Biochemist: We start with a nanobody designed against a bacterial cupin type-2 domain-containing protein.

The target is: MIRKVSLCDTPADHRRGGTINLLLSPRSVGATSGFMGVGRLEPGEYVIEHYHPYSEEFVYVVEGELHVRAESQELTLRADDSLLIPVGVRHRFENRGDVPARVVFHNGPLAPRPDLGHVDVEEPLTEGPPPQVGGPVRETGGVR

The starting nanobody is: EVQLVESGGGLVQAGGSLRLSCVASGITVEDSPLAWYRQPPGNERDWVATIFLERTNYADSVKGRFTVSRDNAKNTLYLQMNSLEPEDTATYYCWDPVNDIWGQGTLVTVSS

A model of the two together, with the target as the first chain:
Amino acid sequence: MIRKVSLCDTPADHRRGGTINLLLSPRSVGATSGFMGVGRLEPGEYVIEHYHPYSEEFVYVVEGELHVRAESQELTLRADDSLLIPVGVRHRFENRGDVPARVVFHNGPLAPRPDLGHVDVEEPLTEGPPPQVGGPVRETGGVR
Amino acid sequence: EVQLVESGGGLVQAGGSLRLSCVASGITVEDSPLAWYRQPPGNERDWVATIFLERTNYADSVKGRFTVSRDNAKNTLYLQMNSLEPEDTATYYCWDPVNDIWGQGTLVTVSS
Repeated sequence: MIRKVSLCDTPADHRRGGTINLLLSPRSVGATSGFMGVGRLEPGEYVIEHYHPYSEEFVYVVEGELHVRAESQELTLRADDSLLIPVGVRHRFENRGDVPARVVFHNGPLAPRPDLGHVDVEEPLTEGPPPQVGGPVRETGGVR
Repeated sequence: EVQLVESGGGLVQAGGSLRLSCVASGITVEDSPLAWYRQPPGNERDWVATIFLERTNYADSVKGRFTVSRDNAKNTLYLQMNSLEPEDTATYYCWDPVNDIWGQGTLVTVSS
């Protein structure tokens, strides 16, 4: 059965910066190959530097602009630009523009456990558990 | 208990080739994401290449010249470096991003 997930029905996460909603994942829809979400950064907001030990990250900018630092490389994505961030590559996102930035991200393959999918390099902006962005989920079928 | 040991560095003339080795213990290279980094003299450590399963990615500065591979029977990761340039002079490290373990590094010097 195919299920729709609407942004407004998902929890927002602010702990690493901006507003991040994980939409499609092992937990929400039983995804097996990756996860997908959206991010919103107000002007001046950023997502702290991090990396994904197991996953590539595909980024598409829907609106606004997104400054990306990936290791020693820096570039700016604007609406309709996309980028691949390879496995293990440290990266940081920032909205250096004057309007909100909206991005779609997809990461795959999944880490073997939820807690292995994301490693912060900077201190988190707020306290909280690490992002749970890997799979598989060992417990039966619940959406969290 | 994870250890990574690099070897194969040395002095080579511009245009030459070297193959670096990273022997792993405590992990299985076949099943693990691994990366090569380098640190030029007086500079920060910088990403070179990543391998996980059948996926490899390279920094633009080395694309087409460097190739990552592995020998699962020897539990060893390789970096084949061709068409070396003086700007490739650096200490090269392998890295286990899952455990955040680095090797000791192996120095590559490319003379003009």

How does it sit?

Structural biologist: Every structure and binding effect here is computed, not measured. Numbering runs sequentially along each chain, without an antibody scheme.

The nanobody lies mostly against loops. Its Pro33 in CDR1, Phe52 in CDR2, and Trp95, Pro97 and Val98 in CDR3 gather around the target's Tyr51, Pro53 and Tyr54. Its Trp47, Thr50 and Asn57 meet the target loop from Pro86 to Val89. Framework residues Tyr37 and Asp46 hydrogen-bond to target Glu71 and Ser72, respectively, and Arg55 forms a salt bridge with target Glu56.

Biochemist: What happens with Phe52 to Leu, Pro97 to Leu and Asp100 to Arg together?

Structural biologist: This mutant is predicted to boost binding and becomes the current lead. Leu97 keeps the backbone hydrogen bond to target Tyr51 and extends its packing from Pro53 to Tyr51 and Gly88. Arg100 reaches target Val119, whereas aspartate had no steady partner. Leu52 retains target Tyr54 but loses Pro109. Elsewhere, the nanobody's Asp46 loses its hydrogen bond, and its Trp95 and Arg55 loosen. No single substitution can take the credit.

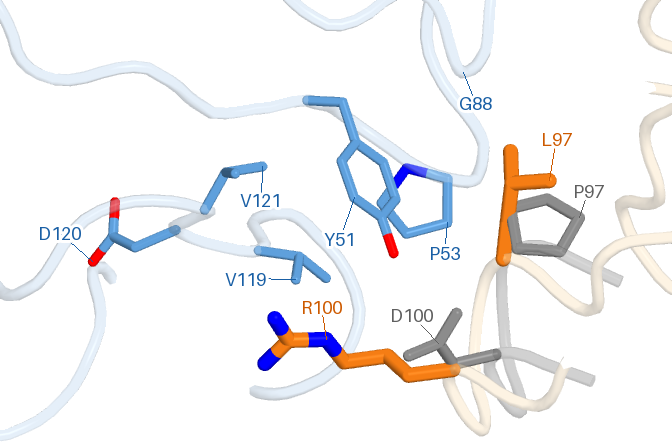
Pro97 to Leu and Asp100 to Arg, old side chains gray and new ones orange, with target Tyr51, Pro53, Gly88 and Val119 in blue. These views use one predicted model apiece and draw its polar contacts as dashes; the text counts only contacts that most of the models share.

Biochemist: Building on that, what about Leu97 to Ala?

Structural biologist: It is expected to reduce affinity sharply, and no reliable pose emerges. A methyl group probably cannot fill the space leucine occupies against target Tyr51, Pro53 and Gly88.

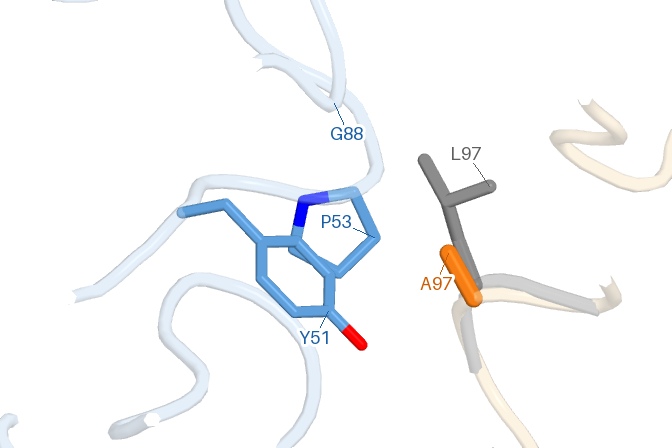
Leu97 to Ala beside target Tyr51, Pro53 and Gly88.

Biochemist: And Pro33 to Phe in CDR1?

Structural biologist: That is predicted to diminish binding greatly, leaving the nanobody's placement uncertain. Proline's compact ring rests against target Pro53 and Tyr54, where a large aromatic group may not fit.

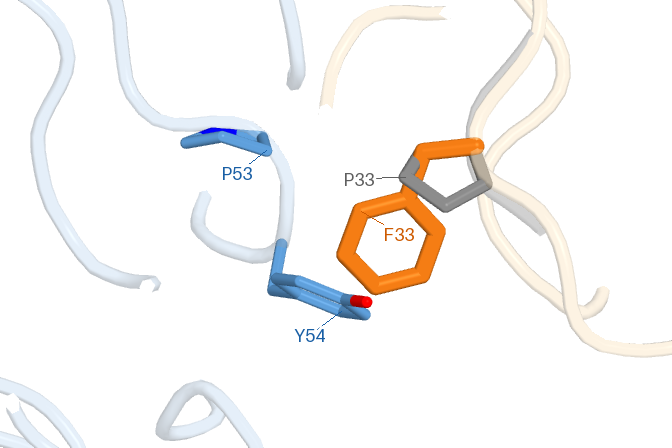
Pro33 to Phe with target Pro53 and Tyr54.

Biochemist: How does Leu52 to Trp fare?

Structural biologist: Expected affinity is much reduced. Leucine lies against target Tyr54, and the indole may be too bulky there, though there is no dependable pose to confirm it.

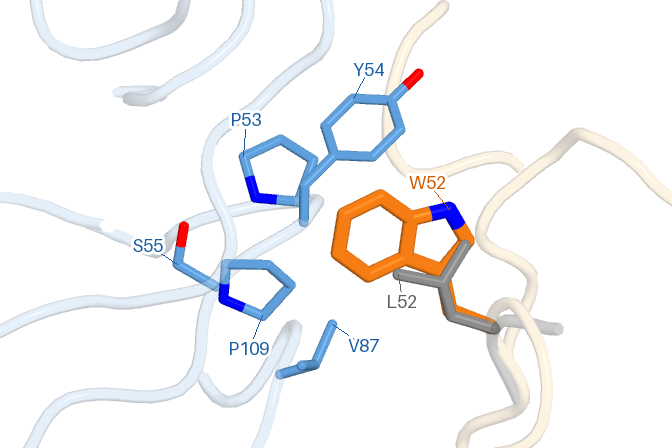
Leu52 to Trp near target Tyr54, Val87 and Pro109.

Biochemist: What about Arg55 to Lys in CDR2?

Structural biologist: Predicted binding is essentially unchanged, so arginine stays. It only grazes target Val87 and Pro109, while lysine grazes Glu56. Neither long, positive side chain seems to contribute much.

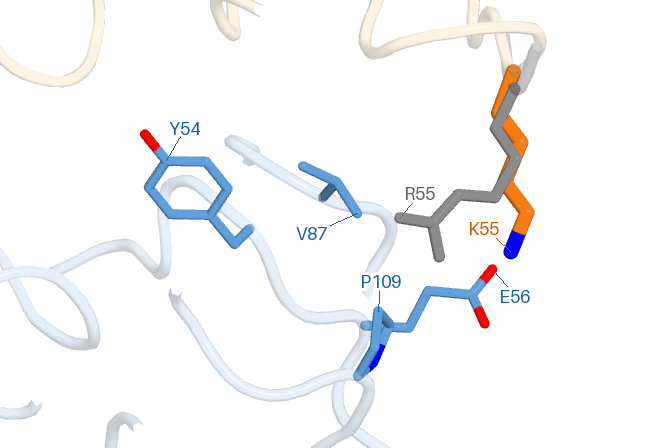
Arg55 to Lys with target Glu56, Val87 and Pro109.

Biochemist: Suppose Arg55 to Lys comes with Thr50 to Asp and Val98 to Asn?

Structural biologist: The combination is predicted to diminish binding severely, with no convincing placement. Thr50 lay against target Val87, and Val98 against target Tyr54. Since lysine alone was neutral, I suspect the charged or polar replacements at those hydrophobic contacts, but cannot separate them.

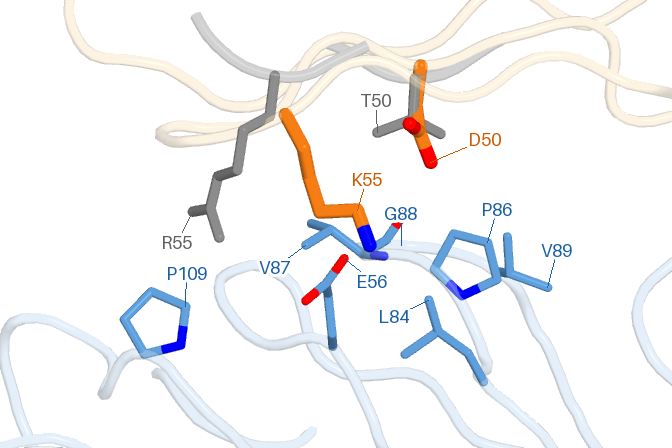
Arg55 to Lys and Thr50 to Asp near target Glu56, Pro86 and Val87.

Biochemist: What does Leu52 to Thr do?

Structural biologist: It is expected to reduce affinity. Threonine touches target Val87 but gives up Tyr54, suggesting that this shorter, more polar side chain cannot replace leucine against the tyrosine.

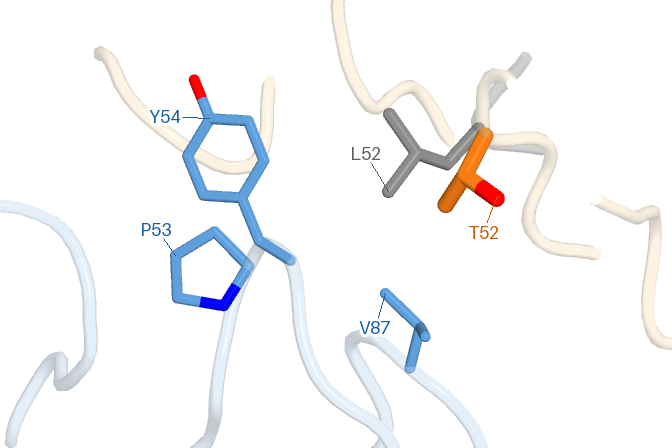
Leu52 to Thr beside target Pro53, Tyr54 and Val87.

Biochemist: And Trp95 to Val, Leu97 to Val and Arg100 to Leu, all in CDR3?

Structural biologist: Together they greatly diminish predicted binding, and the pose becomes doubtful. Trp95 only brushed target Tyr51 and Arg90, but Leu97 nestled against target Tyr51, Pro53 and Gly88, and Arg100 against target Val119. Lost packing is plausible, though the blame cannot be divided.

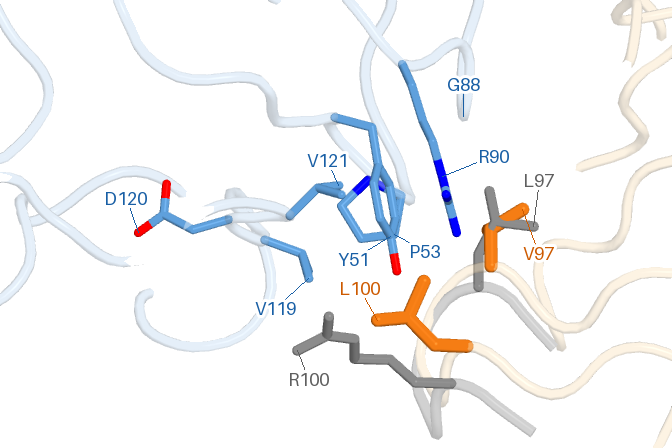
Leu97 to Val and Arg100 to Leu with target Tyr51, Pro53, Gly88 and Val119.

Biochemist: What follows from Pro33 to Gly?

Structural biologist: A large reduction in affinity is expected, with no trustworthy pose. Glycine removes the ring that met target Pro53 and Tyr54, and may also make CDR1 floppier.

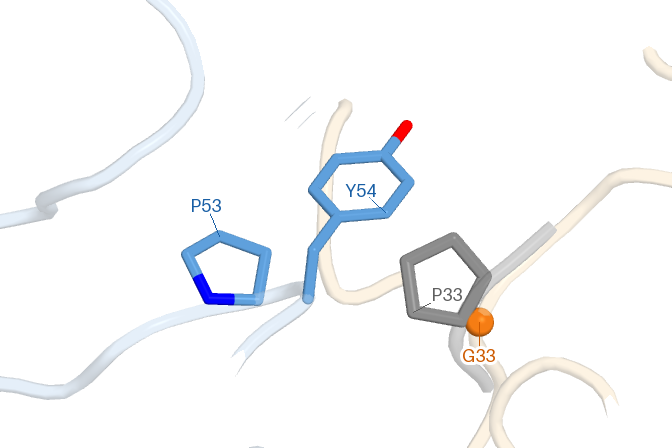
Pro33 to Gly beside target Pro53 and Tyr54.

Biochemist: How about Arg55 to Asn?

Structural biologist: This is predicted to boost binding and joins the current lead. Asparagine only skims target Glu56 and Val87, much as arginine skimmed Val87 and Pro109. However, the nanobody's Leu52 now also meets target Val87, so the smaller residue may let CDR2 settle closer.

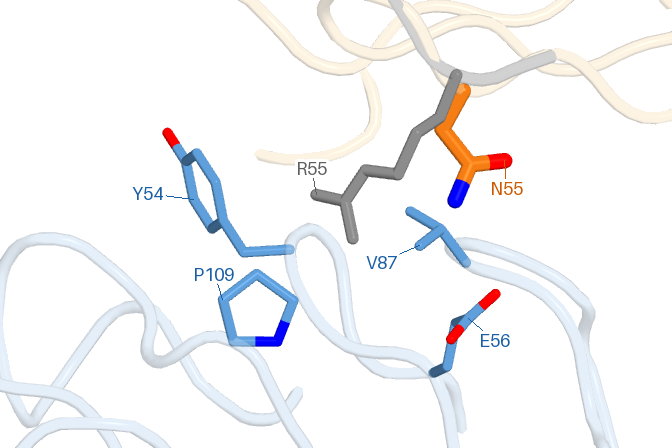
Arg55 to Asn near target Glu56, Val87 and Pro109.

Biochemist: What of Asn57 to Lys, Leu97 to Ile and Val98 to Ser?

Structural biologist: That mutant is expected to reduce affinity steeply and cannot be placed reliably. The original residues touched target Pro86, the patch around Tyr51, and Tyr54, respectively, so any of the substitutions could be responsible.

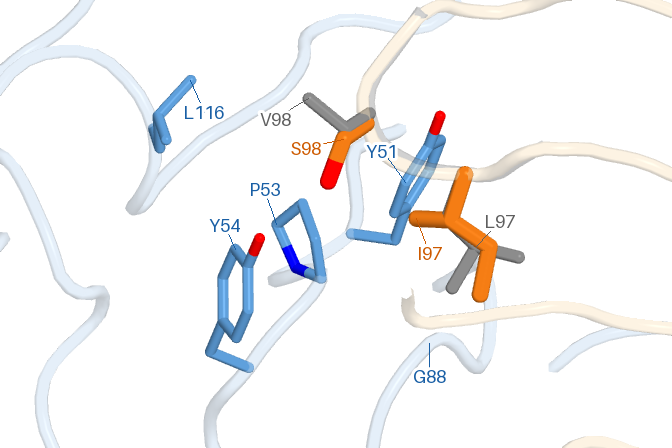
Leu97 to Ile and Val98 to Ser with target Tyr51, Pro53, Tyr54 and Gly88.

Biochemist: And Leu97 to Ile alone?

Structural biologist: Even alone, it is predicted to diminish binding greatly, again without a clear pose. Isoleucine matches leucine's size but branches nearer the backbone, so the fit against target Tyr51, Pro53 and Gly88 apparently depends on shape.

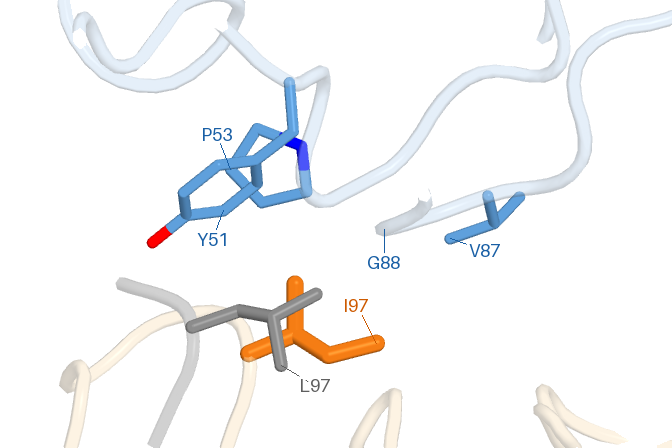
Leu97 to Ile beside target Tyr51, Pro53 and Gly88.

Biochemist: What about Leu52 to Ile?

Structural biologist: It reduces expected affinity. Both side chains touch target Tyr54 and Val87, so the contacts do not explain the difference.

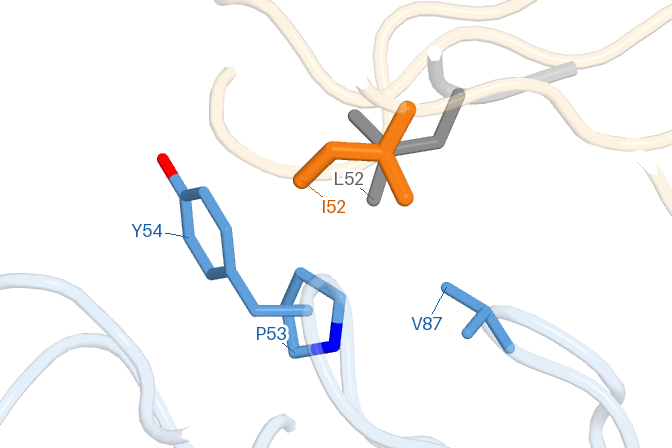
Leu52 to Ile with target Pro53, Tyr54 and Val87.

Biochemist: And Leu52 to Phe, restoring the starting residue?

Structural biologist: The reversal is predicted to diminish binding sharply, and the pose is uncertain. Phenylalanine was accommodated in the starting design, but in the current lead leucine seems to fit target Tyr54 and Val87 much better.

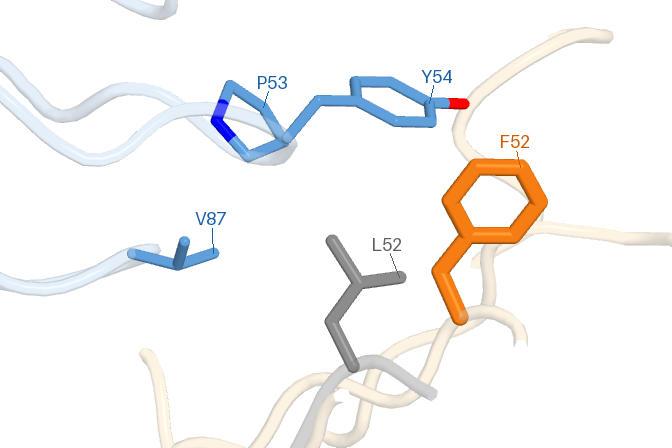
Leu52 to Phe near target Pro53, Tyr54 and Val87.

Biochemist: How does Leu97 to Tyr come out?

Structural biologist: It is expected to reduce affinity greatly. Yet tyrosine keeps the backbone hydrogen bond to target Tyr51 and the packing against Tyr51, Pro53 and Gly88. The contacts leave this loss unexplained.

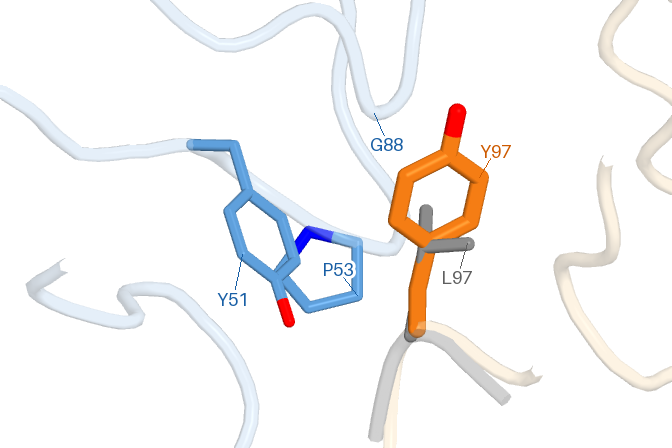
Leu97 to Tyr with target Tyr51, Pro53 and Gly88.

Biochemist: What happens with Pro33 to Leu?

Structural biologist: Predicted binding is severely diminished, with no settled pose. Aromatic, minimal and aliphatic replacements all lose, which suggests that proline's shape or rigidity matters against target Pro53 and Tyr54.

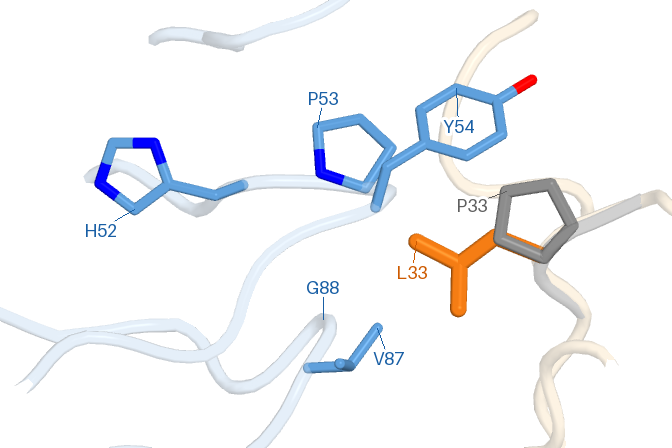
Pro33 to Leu near target Pro53, Tyr54 and Val87.

Biochemist: And Trp95 to Tyr?

Structural biologist: That is expected to enhance affinity and is carried forward. Where tryptophan merely brushed target Tyr51 and Arg90, tyrosine hydrogen-bonds to both. Its hydroxyl can both donate and accept, which probably suits this polar pair.

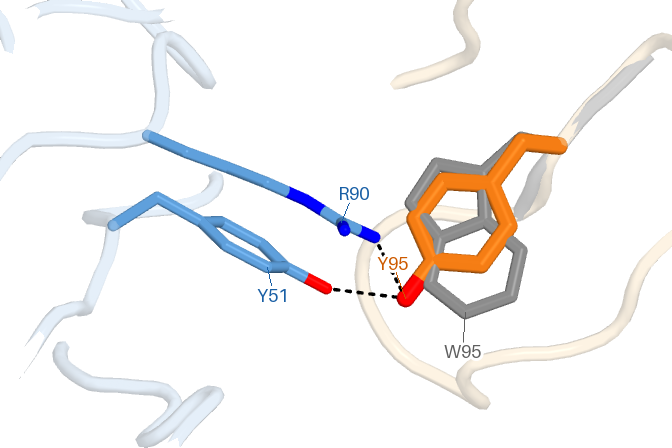
Trp95 to Tyr beside target Tyr51 and Arg90.

Biochemist: What does Asn57 to Trp do in CDR2?

Structural biologist: It is predicted to boost binding and is kept. Asparagine touched target Pro86; tryptophan spreads across Glu56, Pro86 and Val87 and hydrogen-bonds to Glu56. An indole offers a broad face and an NH donor, a plausible match for a hydrophobic patch beside a carboxylate. The nanobody's Asp46 and Thr50 regain their hydrogen bonds, and its Trp47 gains packing against target Pro86, although Leu52 loses target Val87.

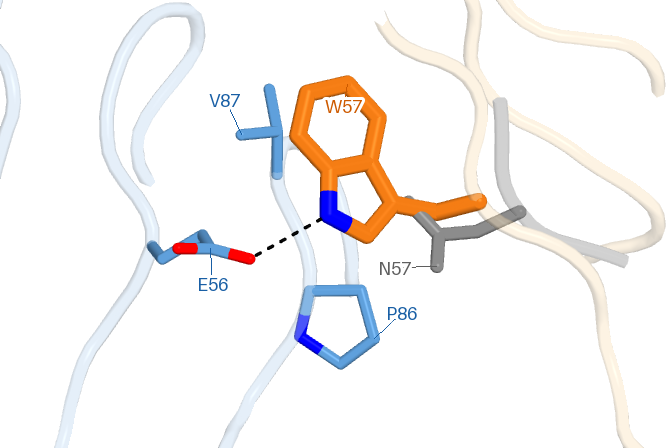
Asn57 to Trp with target Glu56, Pro86 and Val87.

Biochemist: Which design is best overall?

Structural biologist: The one combining Phe52 to Leu, Arg55 to Asn, Asn57 to Trp, Trp95 to Tyr, Pro97 to Leu and Asp100 to Arg. Together these are expected to enhance affinity greatly over the start, and the interface is modelled with confidence.

Its sequence is: EVQLVESGGGLVQAGGSLRLSCVASGITVEDSPLAWYRQPPGNERDWVATILLENTWYADSVKGRFTVSRDNAKNTLYLQMNSLEPEDTATYYCYDLVNRIWGQGTLVTVSS

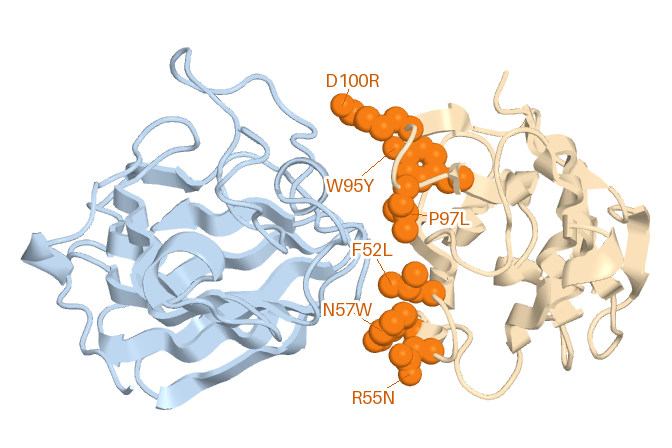
The whole final complex, target pale blue and nanobody pale orange, with side chains that differ from the start as orange spheres.

Biochemist: So what does this target want from a binder?

Structural biologist: The predictions favor closely fitted, modestly sized hydrophobic residues around target Tyr51, Pro53 and Tyr54: the nanobody's Pro33, Leu52 and Leu97, and probably Val98, which is never changed alone. They also favor aromatics that can hydrogen-bond, with Tyr95 facing target Tyr51 and Arg90, and Trp57 facing target Glu56. At binder position 55, asparagine is preferred to a long, positive side chain.

The nanobody's Tyr37, Asp46 and Thr50 add hydrogen bonds to target Glu71, Ser72 and the Val87 backbone, while its Trp47 and Arg100 add packing, though none is tested individually.

The predictions argue against replacing Pro33, against shrinking, enlarging or rebranching either leucine, and, more tentatively, against charge at position 50 or polarity at 98. Around the target's tyrosines, shape appears to matter as much as hydrophobicity.